# Side-chain changes in an antibody against a DUF3887 protein

A surface of β-strands, bordered by helices and loops, is what this antibody Fv covers on its target, a DUF3887 domain-containing protein from Methanolinea sp. SDB. All structures and binding effects here are computed, and would take experiments to confirm.

Target sequence: MIAFADPVTDNLMQGFSENNYTLYSRDFSVQMREGLDESVFEENRAMILSKIGPYVSRGDPVVTESGEYLIVRYPGEFVQEKDVEIRVVFRKGDDSHQVYGLWFNSPKLRS

Starting antibody: VH: EVQLQESGPSLVKPSQTLSLTCSVTGDSITRNYWSWIRKFPGNKLEYMGYINYSGKTDYHPSLKSRISITRDTSKNQYYLQLNSVTTEDTATYYCASDAGDVWGAGTTVTVSS VL: DIVLTQSPATLSVTPGDSVSLSCRASQSVQLFLHWYQQKSHESPRLLIKYATSLESGIPSRFSGSGSGTDFTLSINSVETEDFGMYFCQQDLMLLQTFGGGTKLEIK

In silico complex, binder last:
Amino acid sequence: MIAFADPVTDNLMQGFSENNYTLYSRDFSVQMREGLDESVFEENRAMILSKIGPYVSRGDPVVTESGEYLIVRYPGEFVQEKDVEIRVVFRKGDDSHQVYGLWFNSPKLRS
Amino acid sequence: EVQLQESGPSLVKPSQTLSLTCSVTGDSITRNYWSWIRKFPGNKLEYMGYINYSGKTDYHPSLKSRISITRDTSKNQYYLQLNSVTTEDTATYYCASDAGDVWGAGTTVTVSS
Amino acid sequence: DIVLTQSPATLSVTPGDSVSLSCRASQSVQLFLHWYQQKSHESPRLLIKYATSLESGIPSRFSGSGSGTDFTLSINSVETEDFGMYFCQQDLMLLQTFGGGTKLEIK
Repeated sequence: MIAFADPVTDNLMQGFSENNYTLYSRDFSVQMREGLDESVFEENRAMILSKIGPYVSRGDPVVTESGEYLIVRYPGEFVQEKDVEIRVVFRKGDDSHQVYGLWFNSPKLRS
Repeated sequence: EVQLQESGPSLVKPSQTLSLTCSVTGDSITRNYWSWIRKFPGNKLEYMGYINYSGKTDYHPSLKSRISITRDTSKNQYYLQLNSVTTEDTATYYCASDAGDVWGAGTTVTVSS
Repeated sequence: DIVLTQSPATLSVTPGDSVSLSCRASQSVQLFLHWYQQKSHESPRLLIKYATSLESGIPSRFSGSGSGTDFTLSINSVETEDFGMYFCQQDLMLLQTFGGGTKLEIK
């Protein structure tokens, strides 16, 4: 079990909830910041809110290993959809616990 | 070591149902996402859909009206059912681990009268 | 739908050449971009996961770069065993999509 993943995920979800990119991106790797800058965050957040509403809570994750990465998948609840996957990607052996990927997936988010 | 193996018919007639089985060894199908993918003549790949660790499924929109993915956790197998096939469903069908990158060897299915 | 466009469609090279294969996504897929090799009559083989992470057992002459929308698979000094199809795949969305592929063939 990856003890650091829960607090990292809770922090970035707080950033999502508060519309705070600095908090949201606190643990992003350089590659992640390049792909998900503040402009992309604002666009993604607006789309997510419009389709599934605000974030409420998460459950316990399922962890899968893939090459050098750890894929942590949380069941998430949003106001307008209960079955959202929050996917957070970390790199094995990275003591700084950087986030290399982050996405939300559900039936309503598919357009 | 995770291994996947497809099984089922190699020939199906138009309008019938294509049914395939994926047998998984080396991991439990309750721990990951498990997919069906097909390769058409001409080397185009299409992701058909998945079944995840809790049994939840989702399907490619173009197939949604006629596809079903199910599982049997006691046999550690998951299944593809594709209804009302046409010759355009002729392809090599693969089962695959969604997070792991492990693929079965594939099974070629021809839809022909 | 996230569309992955691979270019070129065919790349003809002599063993020993170095090559780059391109994959462009219609919208950002972050690092959720993966590269596969498929030789005739074989199942796809994962080469690179998450844009840059070389899979175990894959020769170091393979490398990946990029993030967001523009990705590159590079092969330094192509060997005869490398000829075949190369596909990019995104799984940012759980309903994944694949690129149309690049055929790497002997000149």

Numbering is sequential along each chain. H: and L: mark the antibody's heavy and light chains, and residues without a prefix belong to the target. Each variant is built on and compared with the baseline, the best design so far.

## Variant 1: methionine in place of L:Leu31

Should this variant be considered a predicted downgrade from the baseline?

Result: No, essentially a lateral move. In CDR-L1, leucine rests on Gln31 of a target helix, whereas the more flexible methionine lies against Tyr100. H:Tyr50 gains a hydrogen bond to Asn105, and L:Leu94 leaves Glu85. Gains and losses seem to cancel, and leucine stays.

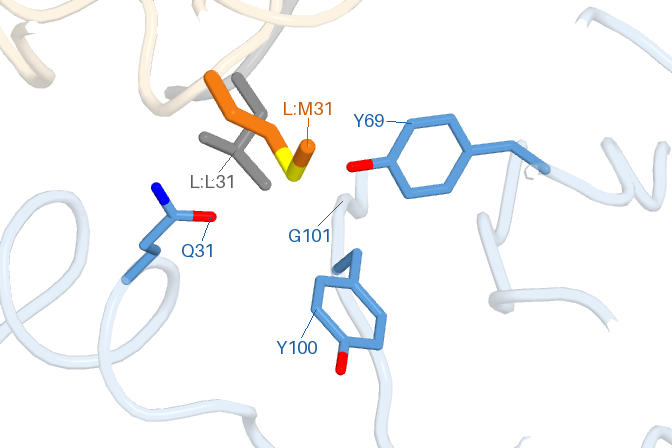
Methionine in place of L:Leu31 near Gln31 and Tyr100, with the old side chain gray, the new one orange and target residues blue. The close-ups each come from a single predicted structure, whose polar contacts are dashed; the discussion ignores those that don't recur across predictions.

## Variant 2: lysine in place of L:Ser53

What consequence does this change have for predicted binding?

Result: Binding becomes much weaker. The small CDR-L2 serine sits against Tyr69. The lysine variant has no reliable pose, so the cause is uncertain, though a long, charged side chain may not fit here.

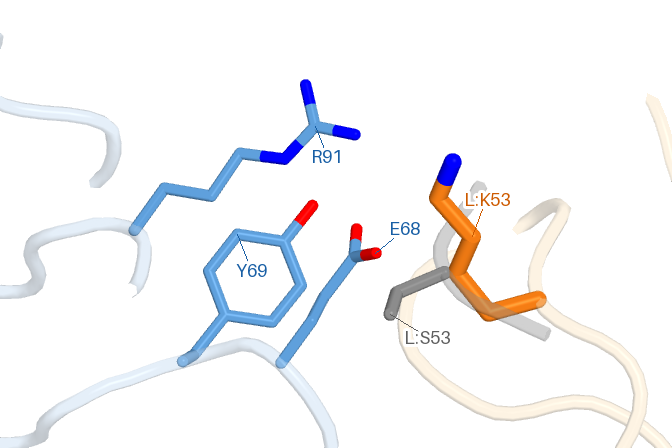
Lysine in place of L:Ser53, with Glu68, Tyr69 and Arg91.

## Variant 3: phenylalanine in place of H:Tyr33

What is the expected affinity change?

Result: A decrease. This CDR-H1 tyrosine lies against Arg73 and Glu85 and hydrogen-bonds to the latter. Phenylalanine lacks the hydroxyl needed for that bond, a plausible cause, but its pose is too uncertain to confirm this.

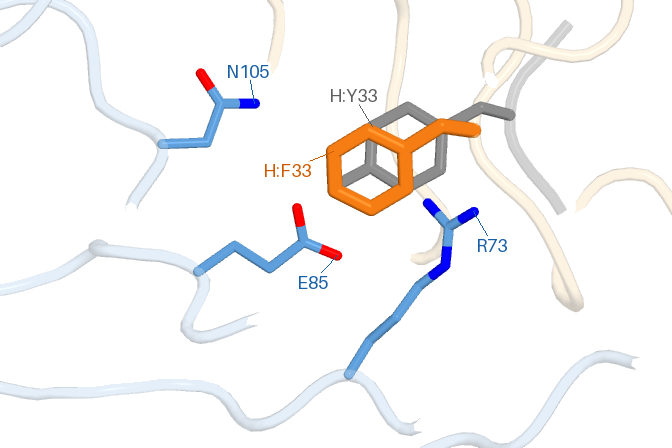
Phenylalanine in place of H:Tyr33, with Arg73, Glu85 and Asn105.

## Variant 4: asparagine in place of L:Leu94

Is predicted binding better after this change, or not?

Result: Better, yes. The CDR-L3 leucine presses on Glu85 and Asn105. Asparagine keeps touching Asn105 and adds a backbone hydrogen bond to it, although L:Asp91 loses its salt bridge with Arg87. An amide probably suits these polar surroundings better than a hydrocarbon. L:Asn94 joins the baseline.

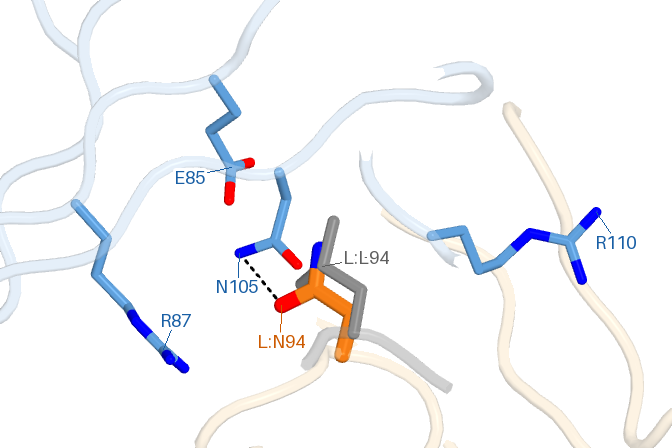
Asparagine in place of L:Leu94, with Glu85, Arg87, Asn105 and Arg110.

## Variant 5: tyrosine in place of L:Leu92

Does this variant count as a predicted downgrade?

Result: Yes, a downgrade. Leucine, in CDR-L3, leans on Trp103 while its backbone hydrogen-bonds to Arg87. Tyrosine still meets Trp103, but the Arg87 bond disappears, as does the bond from L:Asn94 to Asn105. The bulky ring may push the loop out of position.

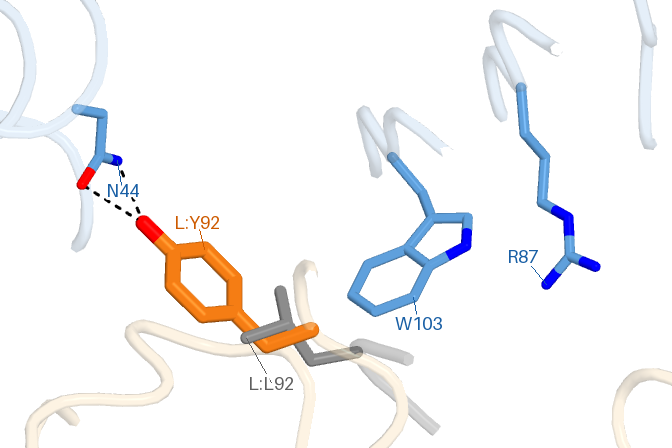
Tyrosine in place of L:Leu92, with Asn44, Arg87 and Trp103.

## Variant 6: aspartate in place of H:Tyr33

What does this change do to modelled binding?

Result: Binding becomes weaker. Aspartate, probably too short, replaces none of tyrosine's contacts with Arg73 and Glu85. L:Met93 picks up Met47, but the H:Asp98 salt bridge with Arg73 goes, along with hydrogen bonds from L:Lys49 to Ser66 and from the L:Leu92 backbone to Arg87.

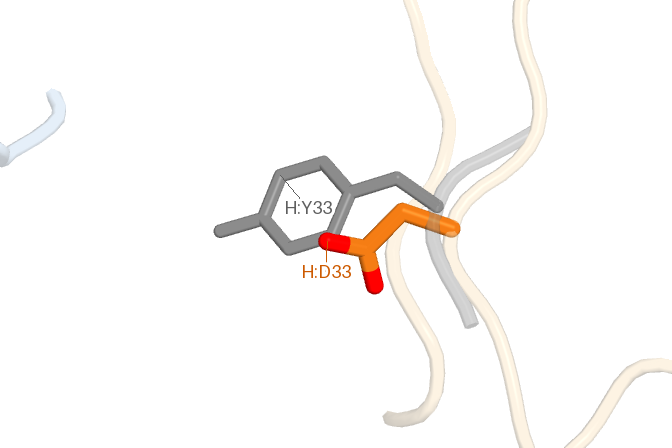
Aspartate in place of H:Tyr33, with the old binder laid onto the new pose and no target residue near enough to draw.

## Variant 7: isoleucine in place of L:Leu92

What change in affinity is expected?

Result: None to speak of. Isoleucine preserves both the contact with Trp103 and the backbone bond to Arg87. The similarly sized side chains appear interchangeable, and the baseline keeps leucine.

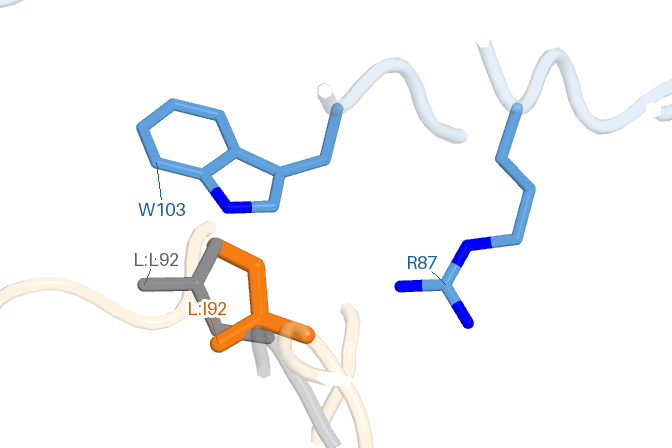
Isoleucine in place of L:Leu92, with Arg87 and Trp103.

## Variant 8: glutamine in place of L:Met93

Is this variant predicted to bind better, or not?

Result: Better, yes. Methionine in CDR-L3 rests on Trp103, while glutamine only grazes Arg87 and Asn105. These contacts do not explain the gain, though a polar side chain may be more comfortable beside such neighbors. L:Gln93 is carried forward.

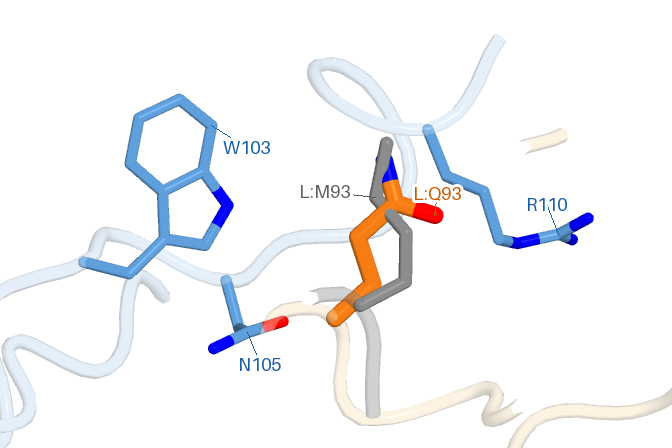
Glutamine in place of L:Met93, with Trp103, Asn105 and Arg110.

## Variant 9: alanine in place of L:Leu92

Should this variant be considered a downgrade in predicted binding?

Result: No, an upgrade. The backbone here now bonds to Arg87 and Asn105 with leucine, and to Arg87 and Trp103 with alanine, which also keeps touching Trp103. L:Gln30 gains contact with Trp103, while L:Asn94 leaves Asn105 and L:Leu95 leaves Arg110.

Together with tyrosine and isoleucine, this suggests that the position works through its backbone and that a small side chain lets the loop settle. L:Ala92 enters the baseline.

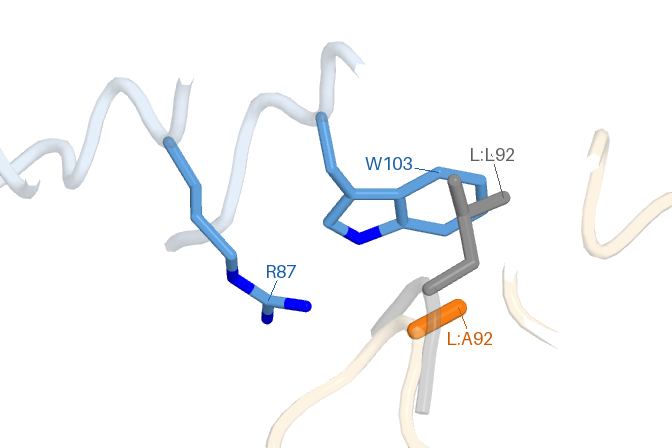
Alanine in place of L:Leu92, with Arg87 and Trp103.

## Variant 10: aspartate in place of H:Tyr33, on the updated baseline

What consequence does this change have for computed binding?

Result: Binding becomes much weaker. Tyrosine lies against Arg73 and bonds to Glu85. Aspartate forms a salt bridge with Arg73, but brings its negative charge close to Glu85, which probably repels it. The pose shifts, adding contacts with Arg87 and Arg110 while losing others with Met32, Thr64 and Ser66. A neutral ring with a hydroxyl seems the better match for this pair of opposite charges.

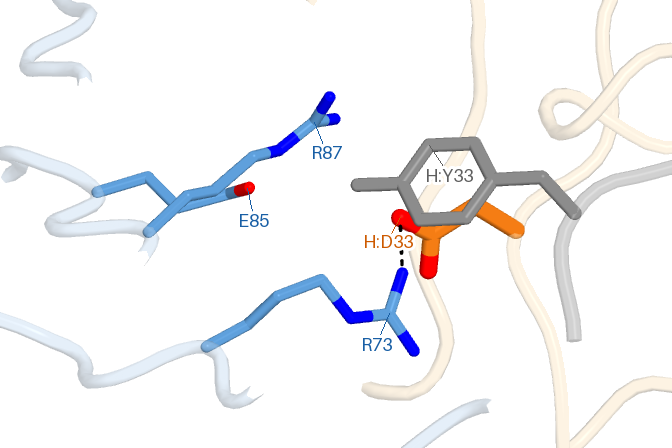
Aspartate in place of H:Tyr33, with Arg73, Glu85 and Arg87.

## Variant 11: arginine in place of L:Ser56

What is the expected affinity change for this variant?

Result: An increase. The CDR-L2 serine has no lasting contact with the target. Arginine reaches Glu68, in a target loop, and forms a salt bridge. Its length and positive charge likely extend the interface without disturbing the rest. L:Arg56 is retained.

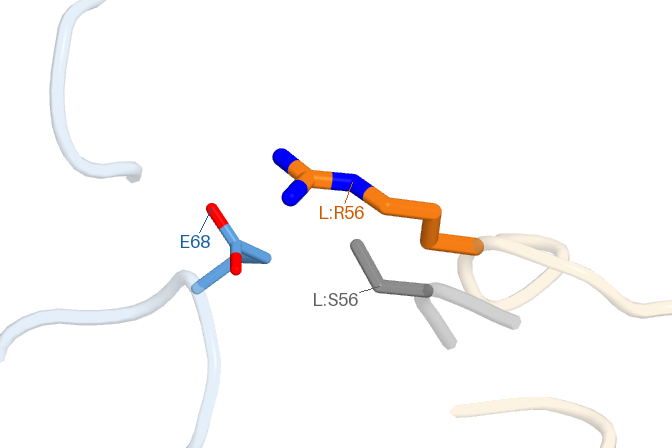
Arginine in place of L:Ser56, with Glu68.

## Variant 12: leucine in place of L:Gln30

Is modelled binding better afterward, or not?

Result: Not better; about the same. This CDR-L1 glutamine touches Trp103, and leucine touches Leu36 as well. H:Asp98 gains a salt bridge with Arg73, and L:Lys49 a hydrogen bond to the Ser66 backbone. The added contacts bring no clear benefit, so glutamine stays.

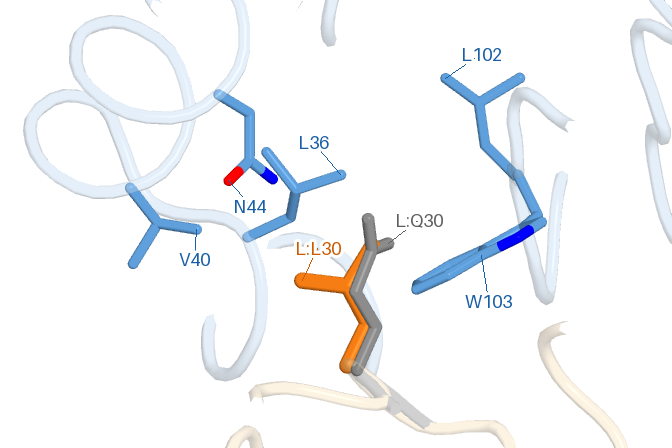
Leucine in place of L:Gln30, with Leu36, Leu102 and Trp103.

## Variant 13: phenylalanine in place of H:Tyr53

Is this variant a predicted downgrade from the baseline?

Result: Yes, a large one. The CDR-H2 tyrosine spans Val62 and Thr64, but phenylalanine touches only Val62. Hydrogen bonds vanish from H:Asn32 to the Glu65 backbone, H:Asp101 to Ser66 and L:Asn94 to Arg73. New links from H:Tyr33 to Glu85 and H:Asp58 to Arg110 do not compensate. The hydroxyl may help seat the heavy chain along this strand.

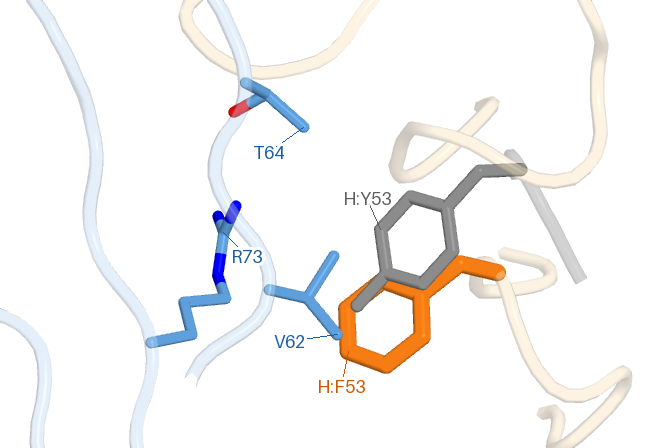
Phenylalanine in place of H:Tyr53, with Val62, Thr64 and Arg73.

## Variant 14: glycine in place of H:Asp98

How does this change affect predicted binding?

Result: Binding becomes much weaker. The CDR-H3 aspartate only brushes Glu65 and Ser66, and glycine holds no contact. The pose shifts: H:Asn32 leaves Thr64 and Glu65 and H:Tyr33 leaves Arg73, while contacts form with Asp83, Arg110 and Ser66. Aspartate may support a loop shape that flexible glycine cannot maintain. Its salt bridge with Arg73 in some other designs could also matter.

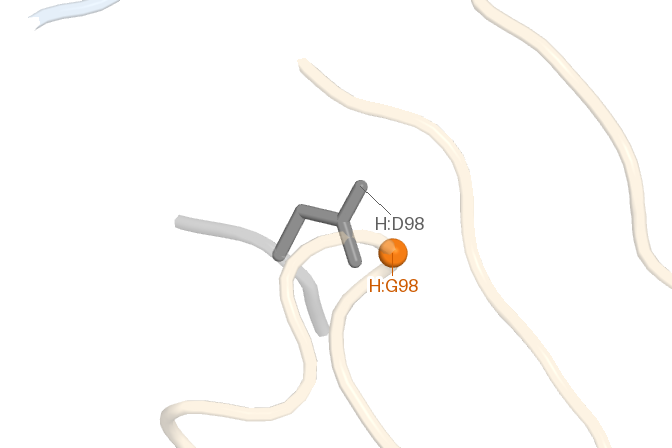
Glycine in place of H:Asp98, with the old binder laid onto the new pose and no target residue within drawing range.

## Variant 15: methionine in place of L:Leu31, on the updated baseline

What is the expected effect on affinity?

Result: A decrease. Leucine now rests on both Gln31 and Met32, whereas methionine merely skims Tyr100. The heavy chain gains polar links to Arg73, Glu85 and Arg110, but H:Asn32 loses Glu65, H:Tyr53 loses Thr64 and L:Lys49 leaves Tyr69. This change is neutral on the starting design, perhaps because leucine has less of the helix in reach there.

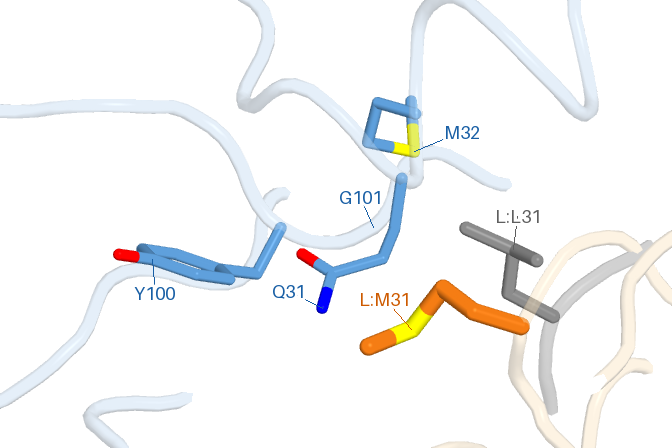
Methionine in place of L:Leu31, with Gln31, Met32 and Tyr100.

## Variant 16: valine in place of L:Leu31

Is predicted binding better with valine, or not?

Result: No, it is worse. Valine keeps the contact with Met32 but loses Gln31. It is probably too short to cover both helix residues as leucine does.

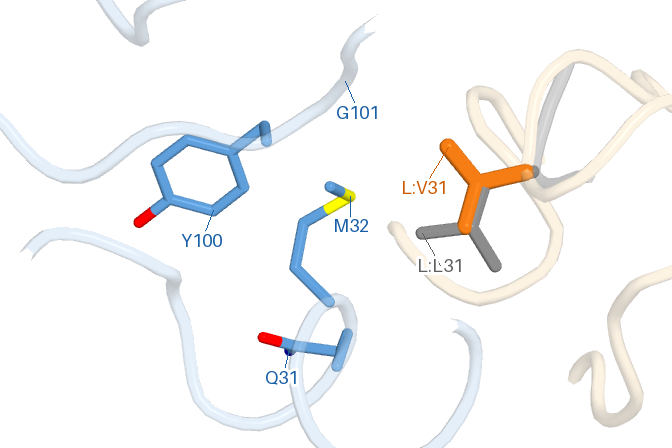
Valine in place of L:Leu31, with Gln31, Met32 and Tyr100.

## Variant 17: histidine in place of H:Tyr53

Should this variant be considered a predicted downgrade?

Result: Yes, a downgrade. Like phenylalanine, histidine keeps Val62 and loses Thr64. H:Ala99 gains contact with Ser66, but the hydrogen bonds from H:Asp101 to Ser66 and L:Asn94 to Arg73 break. Its polar ring may explain why it costs less than phenylalanine, though neither has tyrosine's reach.

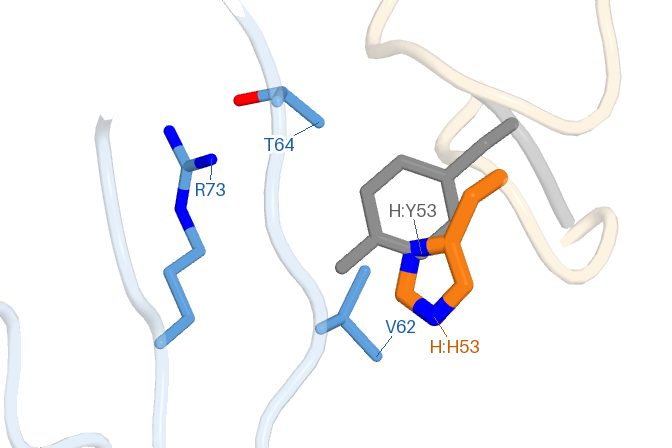
Histidine in place of H:Tyr53, with Val62, Thr64 and Arg73.

## The best design

The best design carries L:Arg56, L:Ala92, L:Gln93 and L:Asn94, with the heavy chain unchanged. It is predicted to bind far better than the starting antibody, and its interface is modelled with confidence.

Final sequence: VH: EVQLQESGPSLVKPSQTLSLTCSVTGDSITRNYWSWIRKFPGNKLEYMGYINYSGKTDYHPSLKSRISITRDTSKNQYYLQLNSVTTEDTATYYCASDAGDVWGAGTTVTVSS VL: DIVLTQSPATLSVTPGDSVSLSCRASQSVQLFLHWYQQKSHESPRLLIKYATSLERGIPSRFSGSGSGTDFTLSINSVETEDFGMYFCQQDAQNLQTFGGGTKLEIK

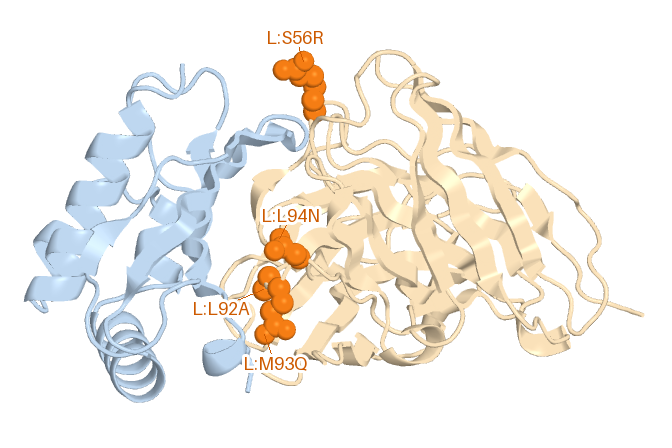
The final complex, with the target pale blue, the binder pale orange and side chains that differ from the start as orange spheres.

## What this target wants from a binder

Around Trp103 and the charged strand residues, the predictions favor a CDR-L3 with small or polar side chains. In the final model, L:Ala92 bonds through its backbone to Arg87 and Trp103, L:Gln93 rests on Trp103 and Arg110, and L:Asn94 hydrogen-bonds to Arg73, Glu85 and Arg87.

They also favor tyrosines at H:33 against Arg73 and at H:53 across Val62 and Thr64, with aspartate kept at H:98. The light chain does best with leucine at L:31 against the helix, serine at L:53 beside Tyr69 and arginine at L:56 to reach Glu68. L:Phe32 and L:Tyr50 cover the strands around Val89, though no variant tests them.

The predictions argue against a bulky ring at L:92, lysine at L:53, glycine at H:98, a negative charge at H:33 beside Glu85, and trading either heavy-chain tyrosine for a ring without the hydroxyl.